Swapping side chains on a nanobody against an ArpU family protein

The target was a phage transcriptional regulator of the ArpU family from Lactobacillales, possibly a single domain of it: MTTLLPDVDVEATKKNARRVLRQYSRLEREAGKNYSQRLTVEISDMPRGSASIKSTPIEDMVTKKVTAEKKVWEILEAIYLLPRLSKEILWYSYIDKDHWSVTKIARALDYSDKAIEKYKSRALIEFAEAYHAKQLTVYKMYD

The starting nanobody, numbered sequentially along its chain, was: EVQLVESGGGLVQAGGSLRLSCVASGIGSRLNMNAWYRQPPGNERDWVATIAGSRTRYADSVKGRFTVSRDNAKNTLYLQMNSLEPEDTATYYCWDMLRDIWGQGTLVTVSS

In silico complex, binder last:
């Protein structure tokens, strides 16, 4: 391994960042599910078919919720580390319920559409570098 | 330009409660990712709580006693502080994490 970092594969890195960021809405919904009420109902039905109520399906749902909540915070913490403009662009693009267009973000922040496209591309690279759960930055392979 | 103004601080006896408010104003002042910090006299600023979207996190020292919340219609961030102890004495600051904007702070003094 050289002592110098290879060049970043910008398009592959942005693709990885987008893949993670696009999961946010699904992860947020999963993290917000209320399995305690479902567990209570299933337990109250126990005498009629206790063998049919297995802990494995409920354990899987609770584990999925806890895992989703961890991943939600990993995304939010990576966004928090970014410079102000990058935080705002990625928040409105991926975290805000409306998933704002480049044009809407440009109007809200008083930039041109072209400037926001450029800054969003940079923000995706910065997000990839800040994301701790796994390496999203891709380096070019030479030869 | 976004501005944050805290209020609700004051003197309270140990075991008491206070509710802090942070009102955001100015164009584009929508609250999204916000935190409360506190600075005890003569010490560094310490993180207290974060609210981001619908998710909250708390420092271990306040977990179970403090609740952060947000009212988007009023553009206001709240910190409900219960079971206050003298070590909670500090100037409390709200922070707009997306815009890196801080309020001026509100002093909370908890007497023995």
């Amino acid at each position: 391994m050289t002592t110098l970092l290879p060049d970043v594969d910008v398009e592959a890195t942005k693709k990885n960042a987008r893949r993670v960021l696009r999961q946010y809405s699904r992860l947020e919904r999963e993290a917000g599910k209320n399995y305690s009420q479902r567990l209570t109902v299933e337990i109250s039905d126990m005498p009629r078919g206790s063998a049919s109520i297995k802990s494995t399906p409920i354990e899987d749902m609770v584990t999925k919720k806890v895992t989703a909540e961890k991943k939600v915070w990993e995304i939010l913490e990576a966004i928090y580390l970014l410079p102000r403009l990058s935080k705002e662009i990625l928040w409105y693009s991926y975290i805000d319920k409306d998933h704002w267009s480049v044009t809407k973000i440009a109007r809200a922040l008083d930039y041109s559409d072209k400037a926001i496209e450029k800054y969003k591309s940079r923000a995706l690279i910065e997000f990839a570098e800040a994301y701790h759960a796994k390496q999203l930055t891709v380096y070019k392979m030479y030869d | 330009e976004v501005q944050l103004v805290e209020s609700g601080g004051g003197l309270v006896q140990a075991g008491g409660s206070l509710r802090l408010s942070c009102v955001a104003s100015g164009i584009g002042s929508r609250l999204n990712m916000n935190a409360w910090y506190r600075q005890p006299p003569g010490n560094e600023r310490d993180w207290v709580a974060t609210i981001a979207g619908s998710r909250t996190r708390y420092a271990d020292s306040v977990k179970g006693r403090f609740t952060v919340s947000r009212d988007n219609a009023k553009n206001t961030l709240y910190l409900q502080m219960n079971s206050l102890e003298p070590e909670d004495t500090a100037t409390y600051y709200c922070w707009d994490m997306l815009r890196d904007i801080w309020g001026q702070g509100t002093l909370v003094t908890v007497s023995s």

All structures and binding effects here are a model's predictions, plausible guesses that were never measured.

The first trial made the swap M97D in CDR3, where Met97 lay against the target's Tyr80 and formed a backbone hydrogen bond with its Lys87. Predicted binding was much weaker, and the nanobody could not be placed reliably. A short, charged side chain probably made a poor partner for the tyrosine ring.

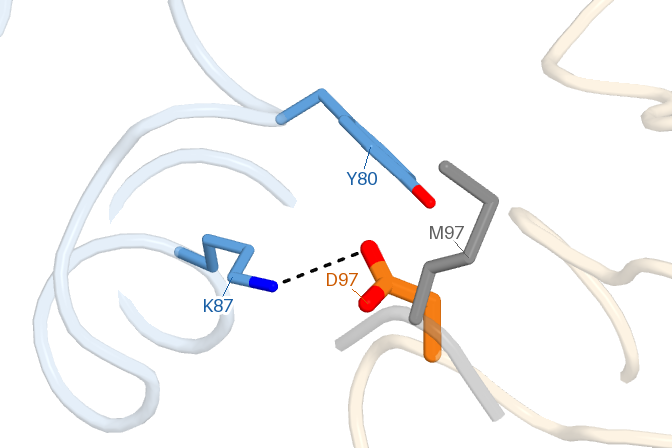
M97D beside the target's Tyr80 and Lys87, with the old side chain gray, the new one orange and target residues blue. The close-ups each come from a single predicted structure, whose polar contacts are dashed; some don't hold up in repeat predictions, and the text doesn't count them.

L98S changed the neighboring Leu98, which rested on the target's Lys87 and Trp91. The swap was predicted to destabilize the complex. Serine only grazed the target's Arg84, Lys87 and Glu88, and was likely too small and polar to replace leucine's hydrophobic contact.

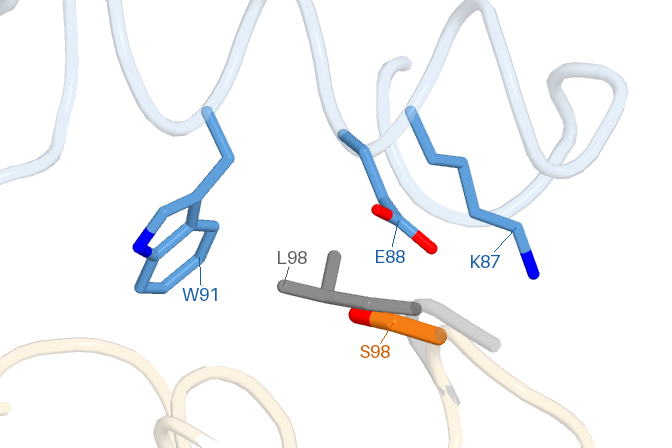
L98S with the target's Lys87, Glu88 and Trp91.

L98D put aspartate in place of the same leucine. Predicted binding fell sharply, with no dependable pose. Although Lys87 offered a positive charge, burying a carboxylate near the target's Trp91 and Glu88 was presumably costly.

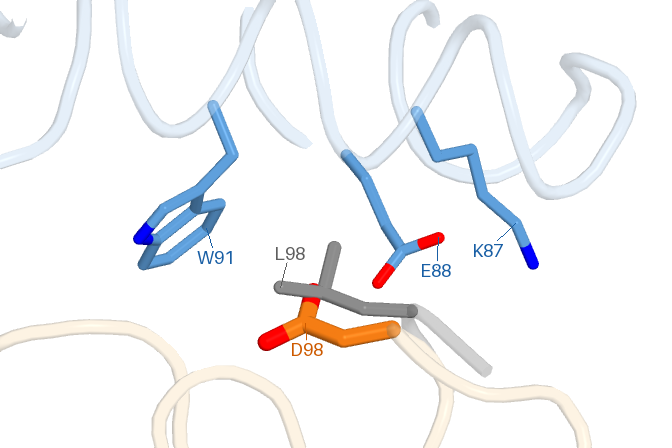
L98D laid onto the starting pose, with the target's Lys87, Glu88 and Trp91.

In CDR2, R57H replaced an arginine that leaned on the target's Trp73 and formed a salt bridge with its Glu77. This was predicted to destabilize the complex severely, and no clear arrangement emerged. Histidine, shorter and mostly neutral, probably could not serve both partners.

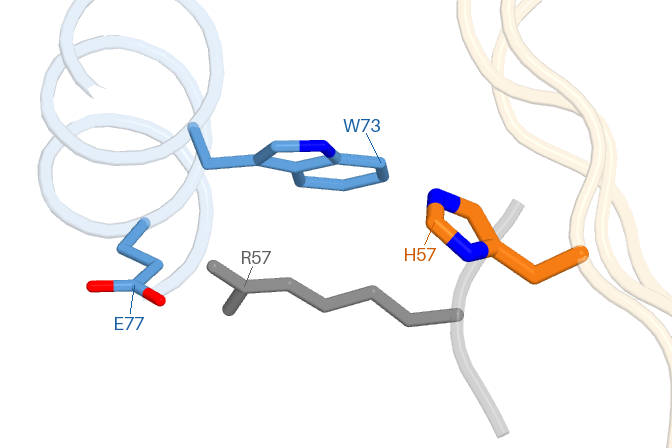
R57H with the target's Trp73 and Glu77.

D100E lengthened Asp100, a CDR3 residue with no consistent target contact. Predicted binding was improved. Glu100 settled against the target's Lys87 and formed a salt bridge with it, suggesting that the extra methylene brought the charge within reach. The gain came even though the nanobody's Met33 left the target's Tyr80, and its Arg99 lost contact with Arg84 and a salt bridge to Glu88. This variant became the parent sequence, the base for further swaps.

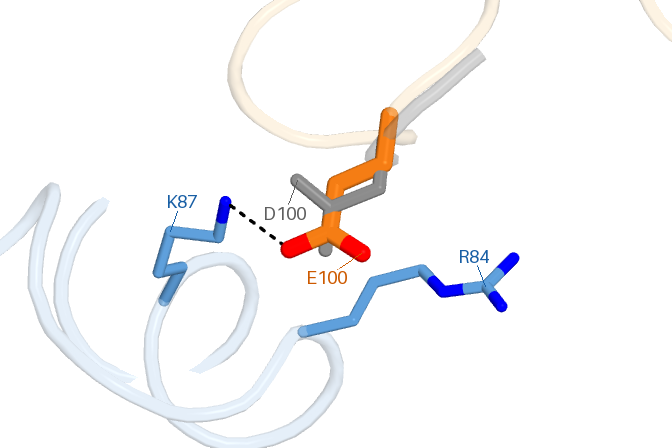
D100E with the target's Arg84 and Lys87.

G28N added a side chain in CDR1, where Gly28 had made no lasting contact with the target. The swap was predicted to stabilize the complex. Asn28 touched the target's Ala108 and hydrogen-bonded to its backbone, which may have given the loop another anchor. The parent sequence now carried both G28N and D100E.

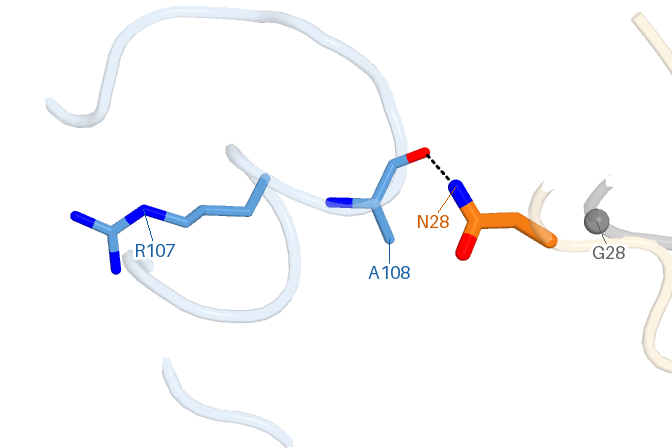
G28N with the target's Arg107 and Ala108.

L98K brought a positive charge to the leucine site on the target's Lys87 and Trp91. Predicted binding was far weaker than for the parent sequence, and the pose was uncertain. With aspartate also faring badly, the site seemed to reject either charge.

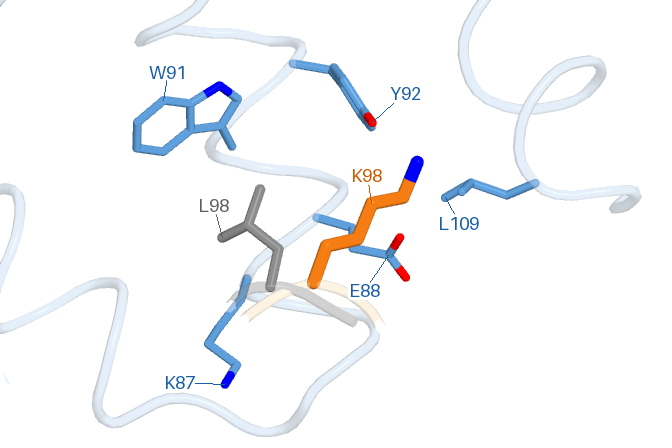
L98K laid onto the parent pose, with the target's Lys87, Glu88, Trp91, Tyr92 and Leu109.

R30A trimmed a CDR1 arginine that formed a salt bridge with the target's Asp96 but also sat near its positively charged Lys97. Predicted binding was essentially unchanged. Ala30 made no regular contact, so the lost attraction may have been offset by relief from repulsion. The parent sequence kept Arg30.

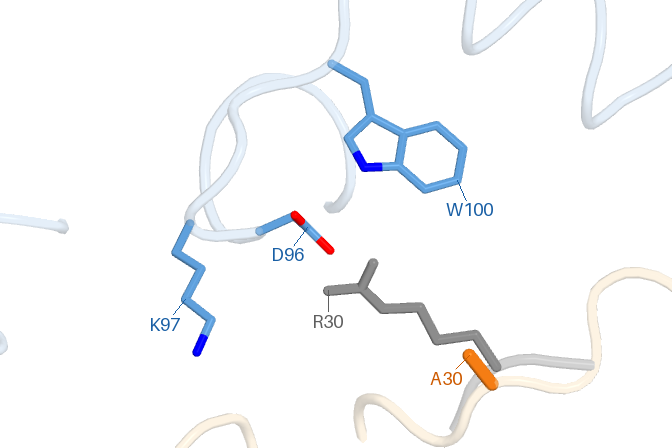
R30A with the target's Asp96, Lys97 and Trp100.

R57K tested lysine in place of the arginine bridging the target's Trp73 and Glu77. Predicted binding stayed about the same, and the swap was not carried forward. Lys57 preserved both the ring contact and the salt bridge. Together with the histidine result, this suggested that length and positive charge were what mattered.

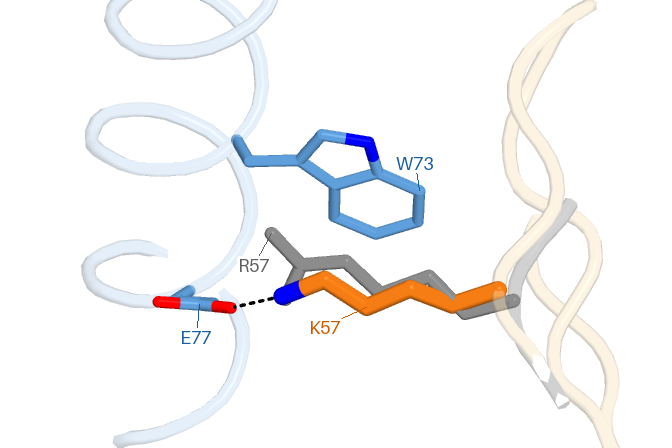
R57K with the target's Trp73 and Glu77.

A52S added a hydroxyl to Ala52 in CDR2, which in the parent sequence sat against the target's Trp91. Predicted binding was reduced. Ser52 merely brushed the target's Tyr24, Leu76 and Trp91, although the nanobody's Leu98 gained contact with Glu88 and Tyr92. These largely hydrophobic surroundings likely suited a methyl group better.

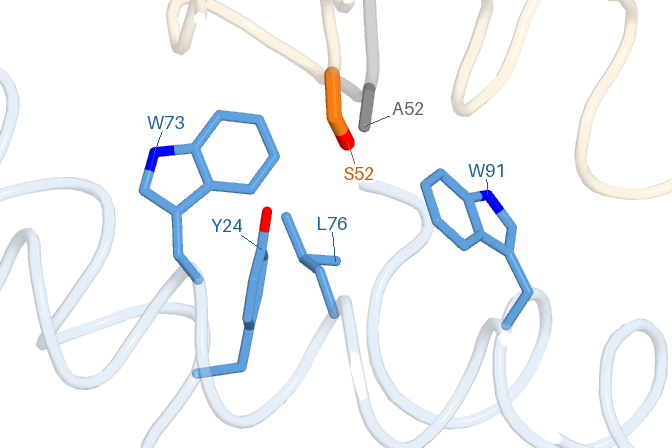
A52S with the target's Tyr24, Trp73, Leu76 and Trp91.

R55L replaced a CDR2 arginine that stretched across the target's Glu28, Ala31, Val72 and Trp73, forming a salt bridge with Glu28. The swap was predicted to leave the complex about as stable, and Arg55 stayed. Leucine held on to Val72 and Trp73 but lost the salt bridge, while hydrogen bonds from the nanobody's Ser54 and Asn32 also disappeared. Nonpolar contact apparently made up for the missing charge.

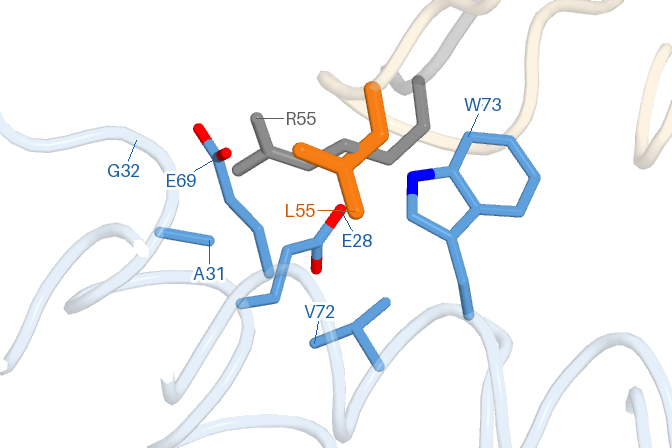
R55L with the target's Glu28, Ala31, Gly32, Glu69, Val72 and Trp73.

R55K exchanged the same arginine for another positive residue. Predicted binding was weaker. Lys55 touched only the target's Trp73, keeping neither arginine's salt bridge nor the Val72 contact that leucine had retained. Covering this patch seemed to matter more than charge alone.

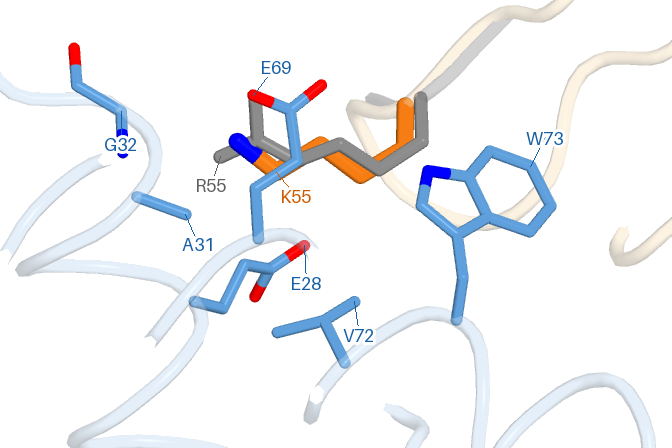
R55K with the target's Glu28, Ala31, Gly32, Glu69, Val72 and Trp73.

L98Y set an aromatic ring where Leu98 met the target's Lys87 and Trp91. It was predicted to destabilize the complex greatly, leaving no trustworthy pose. Tyrosine may have been too long for the space.

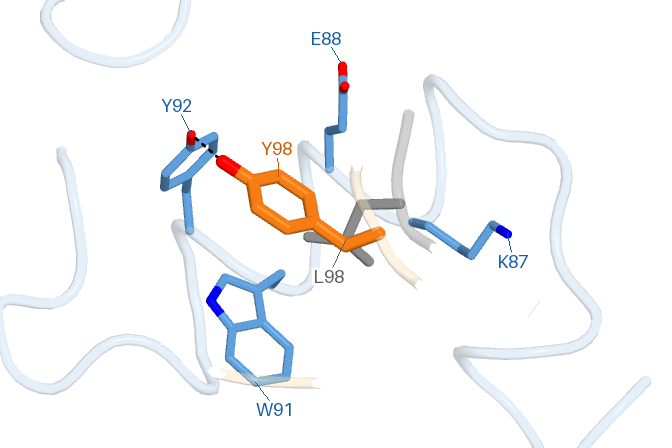
L98Y with the target's Lys87, Glu88, Trp91 and Tyr92.

L98N gave that position a polar side chain of roughly leucine's size. Predicted binding declined. Asn98 still met the target's Lys87 but not its Trp91, and the nanobody's Asn32 lost its hydrogen bond to that tryptophan. Similar size was apparently insufficient without a hydrophobic surface.

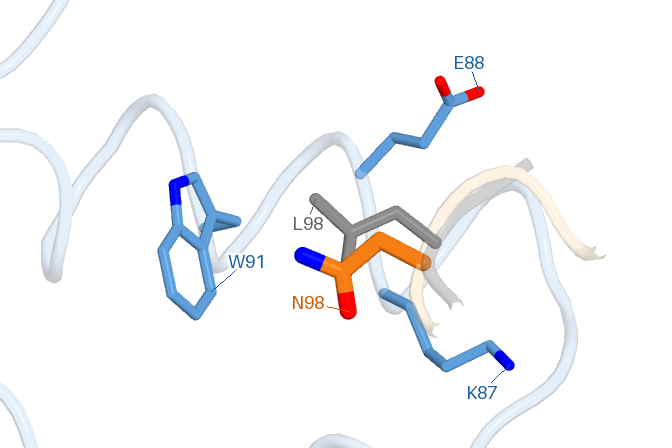
L98N with the target's Lys87, Glu88 and Trp91.

N32D altered Asn32 in CDR1, which hydrogen-bonded to the target's Trp91 and Tyr92 and also lay against the Trp91 ring. Predicted binding was stronger. Asp32 kept its Trp91 interactions, but lost the Tyr92 bond and placed a negative charge near the target's Asp96, so its own contacts did not readily explain the gain. Changes elsewhere may have helped: the nanobody's Arg30 came to rest on Tyr92, and its Arg99 regained the salt bridge to Glu88. N32D joined the parent sequence.

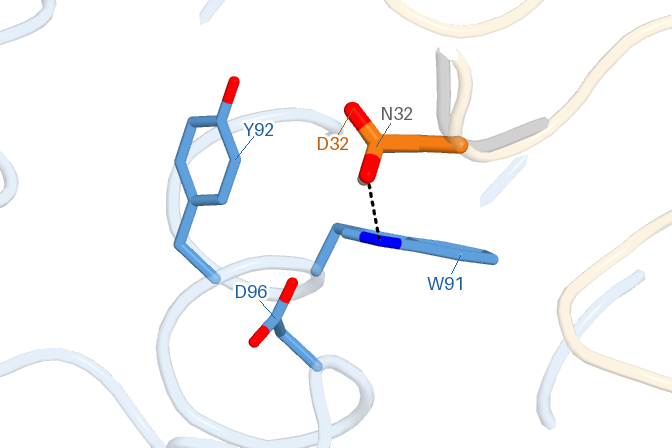
N32D with the target's Trp91, Tyr92 and Asp96.

L98F substituted phenylalanine for the leucine resting on the target's Lys87 and Trp91. Compared with the new parent sequence, predicted binding was reduced. Phe98 kept both contacts, but the neighboring Arg99 lost its bonds to the target's Glu88 and Tyr92 and came up against the like-charged Arg84. The nanobody's Arg55 also lost its salt bridge. The larger ring probably fitted only by disturbing the rest of the interface.

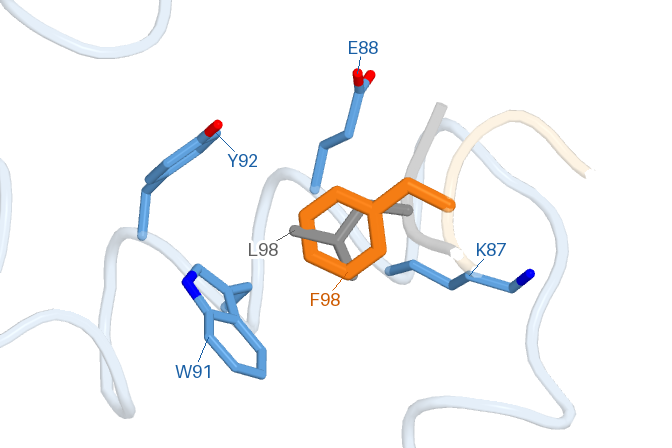
L98F with the target's Lys87, Glu88, Trp91 and Tyr92.

L98W placed a still larger ring at the same site. Predicted binding was much weaker, and no convincing complex formed in the model. As with tyrosine, crowding was the likely cause.

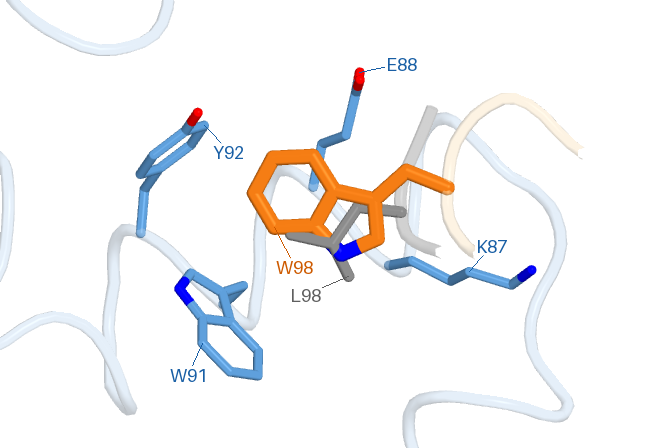
L98W with the target's Lys87, Glu88, Trp91 and Tyr92.

The best design combined G28N, N32D and D100E, and its predicted binding was far stronger than at the start, with a confidently modelled interface: EVQLVESGGGLVQAGGSLRLSCVASGINSRLDMNAWYRQPPGNERDWVATIAGSRTRYADSVKGRFTVSRDNAKNTLYLQMNSLEPEDTATYYCWDMLREIWGQGTLVTVSS

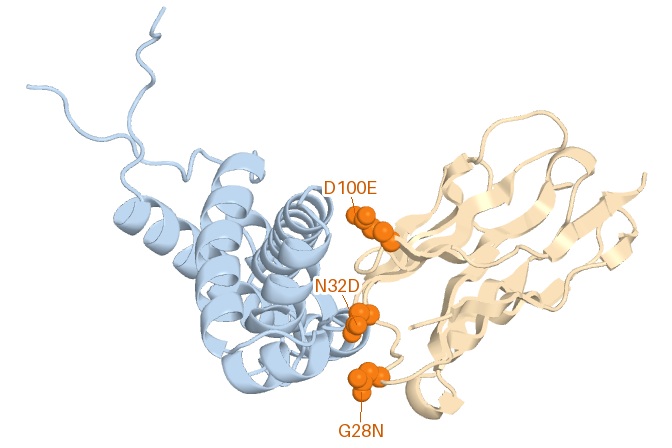
The final complex, with the target pale blue, the nanobody pale orange and side chains that differ from the start shown as orange spheres.

The predictions favored a binder that covered the target's aromatic residues and paired with the charges around them. In CDR3, that meant Met97 on the target's Tyr80 and Leu98 on its Lys87 and Trp91, with Arg99 pairing with Glu88 and Glu100 long enough to reach Lys87. In CDR2, they favored a small nonpolar Ala52 against Trp91, arginine or leucine at position 55 near Trp73, and a long positive side chain at position 57 spanning Trp73 and Glu77. In CDR1, they preferred Asp32 beside Trp91 and asparagine at position 28, although the latter's contact with Ala108 was not evident in the final model. Arg30 appeared dispensable when tested.

The swaps to avoid, by these predictions, were aspartate at 97, serine at 52, lysine at 55 and histidine at 57. Above all, position 98 favored leucine over every polar, charged or aromatic replacement tried.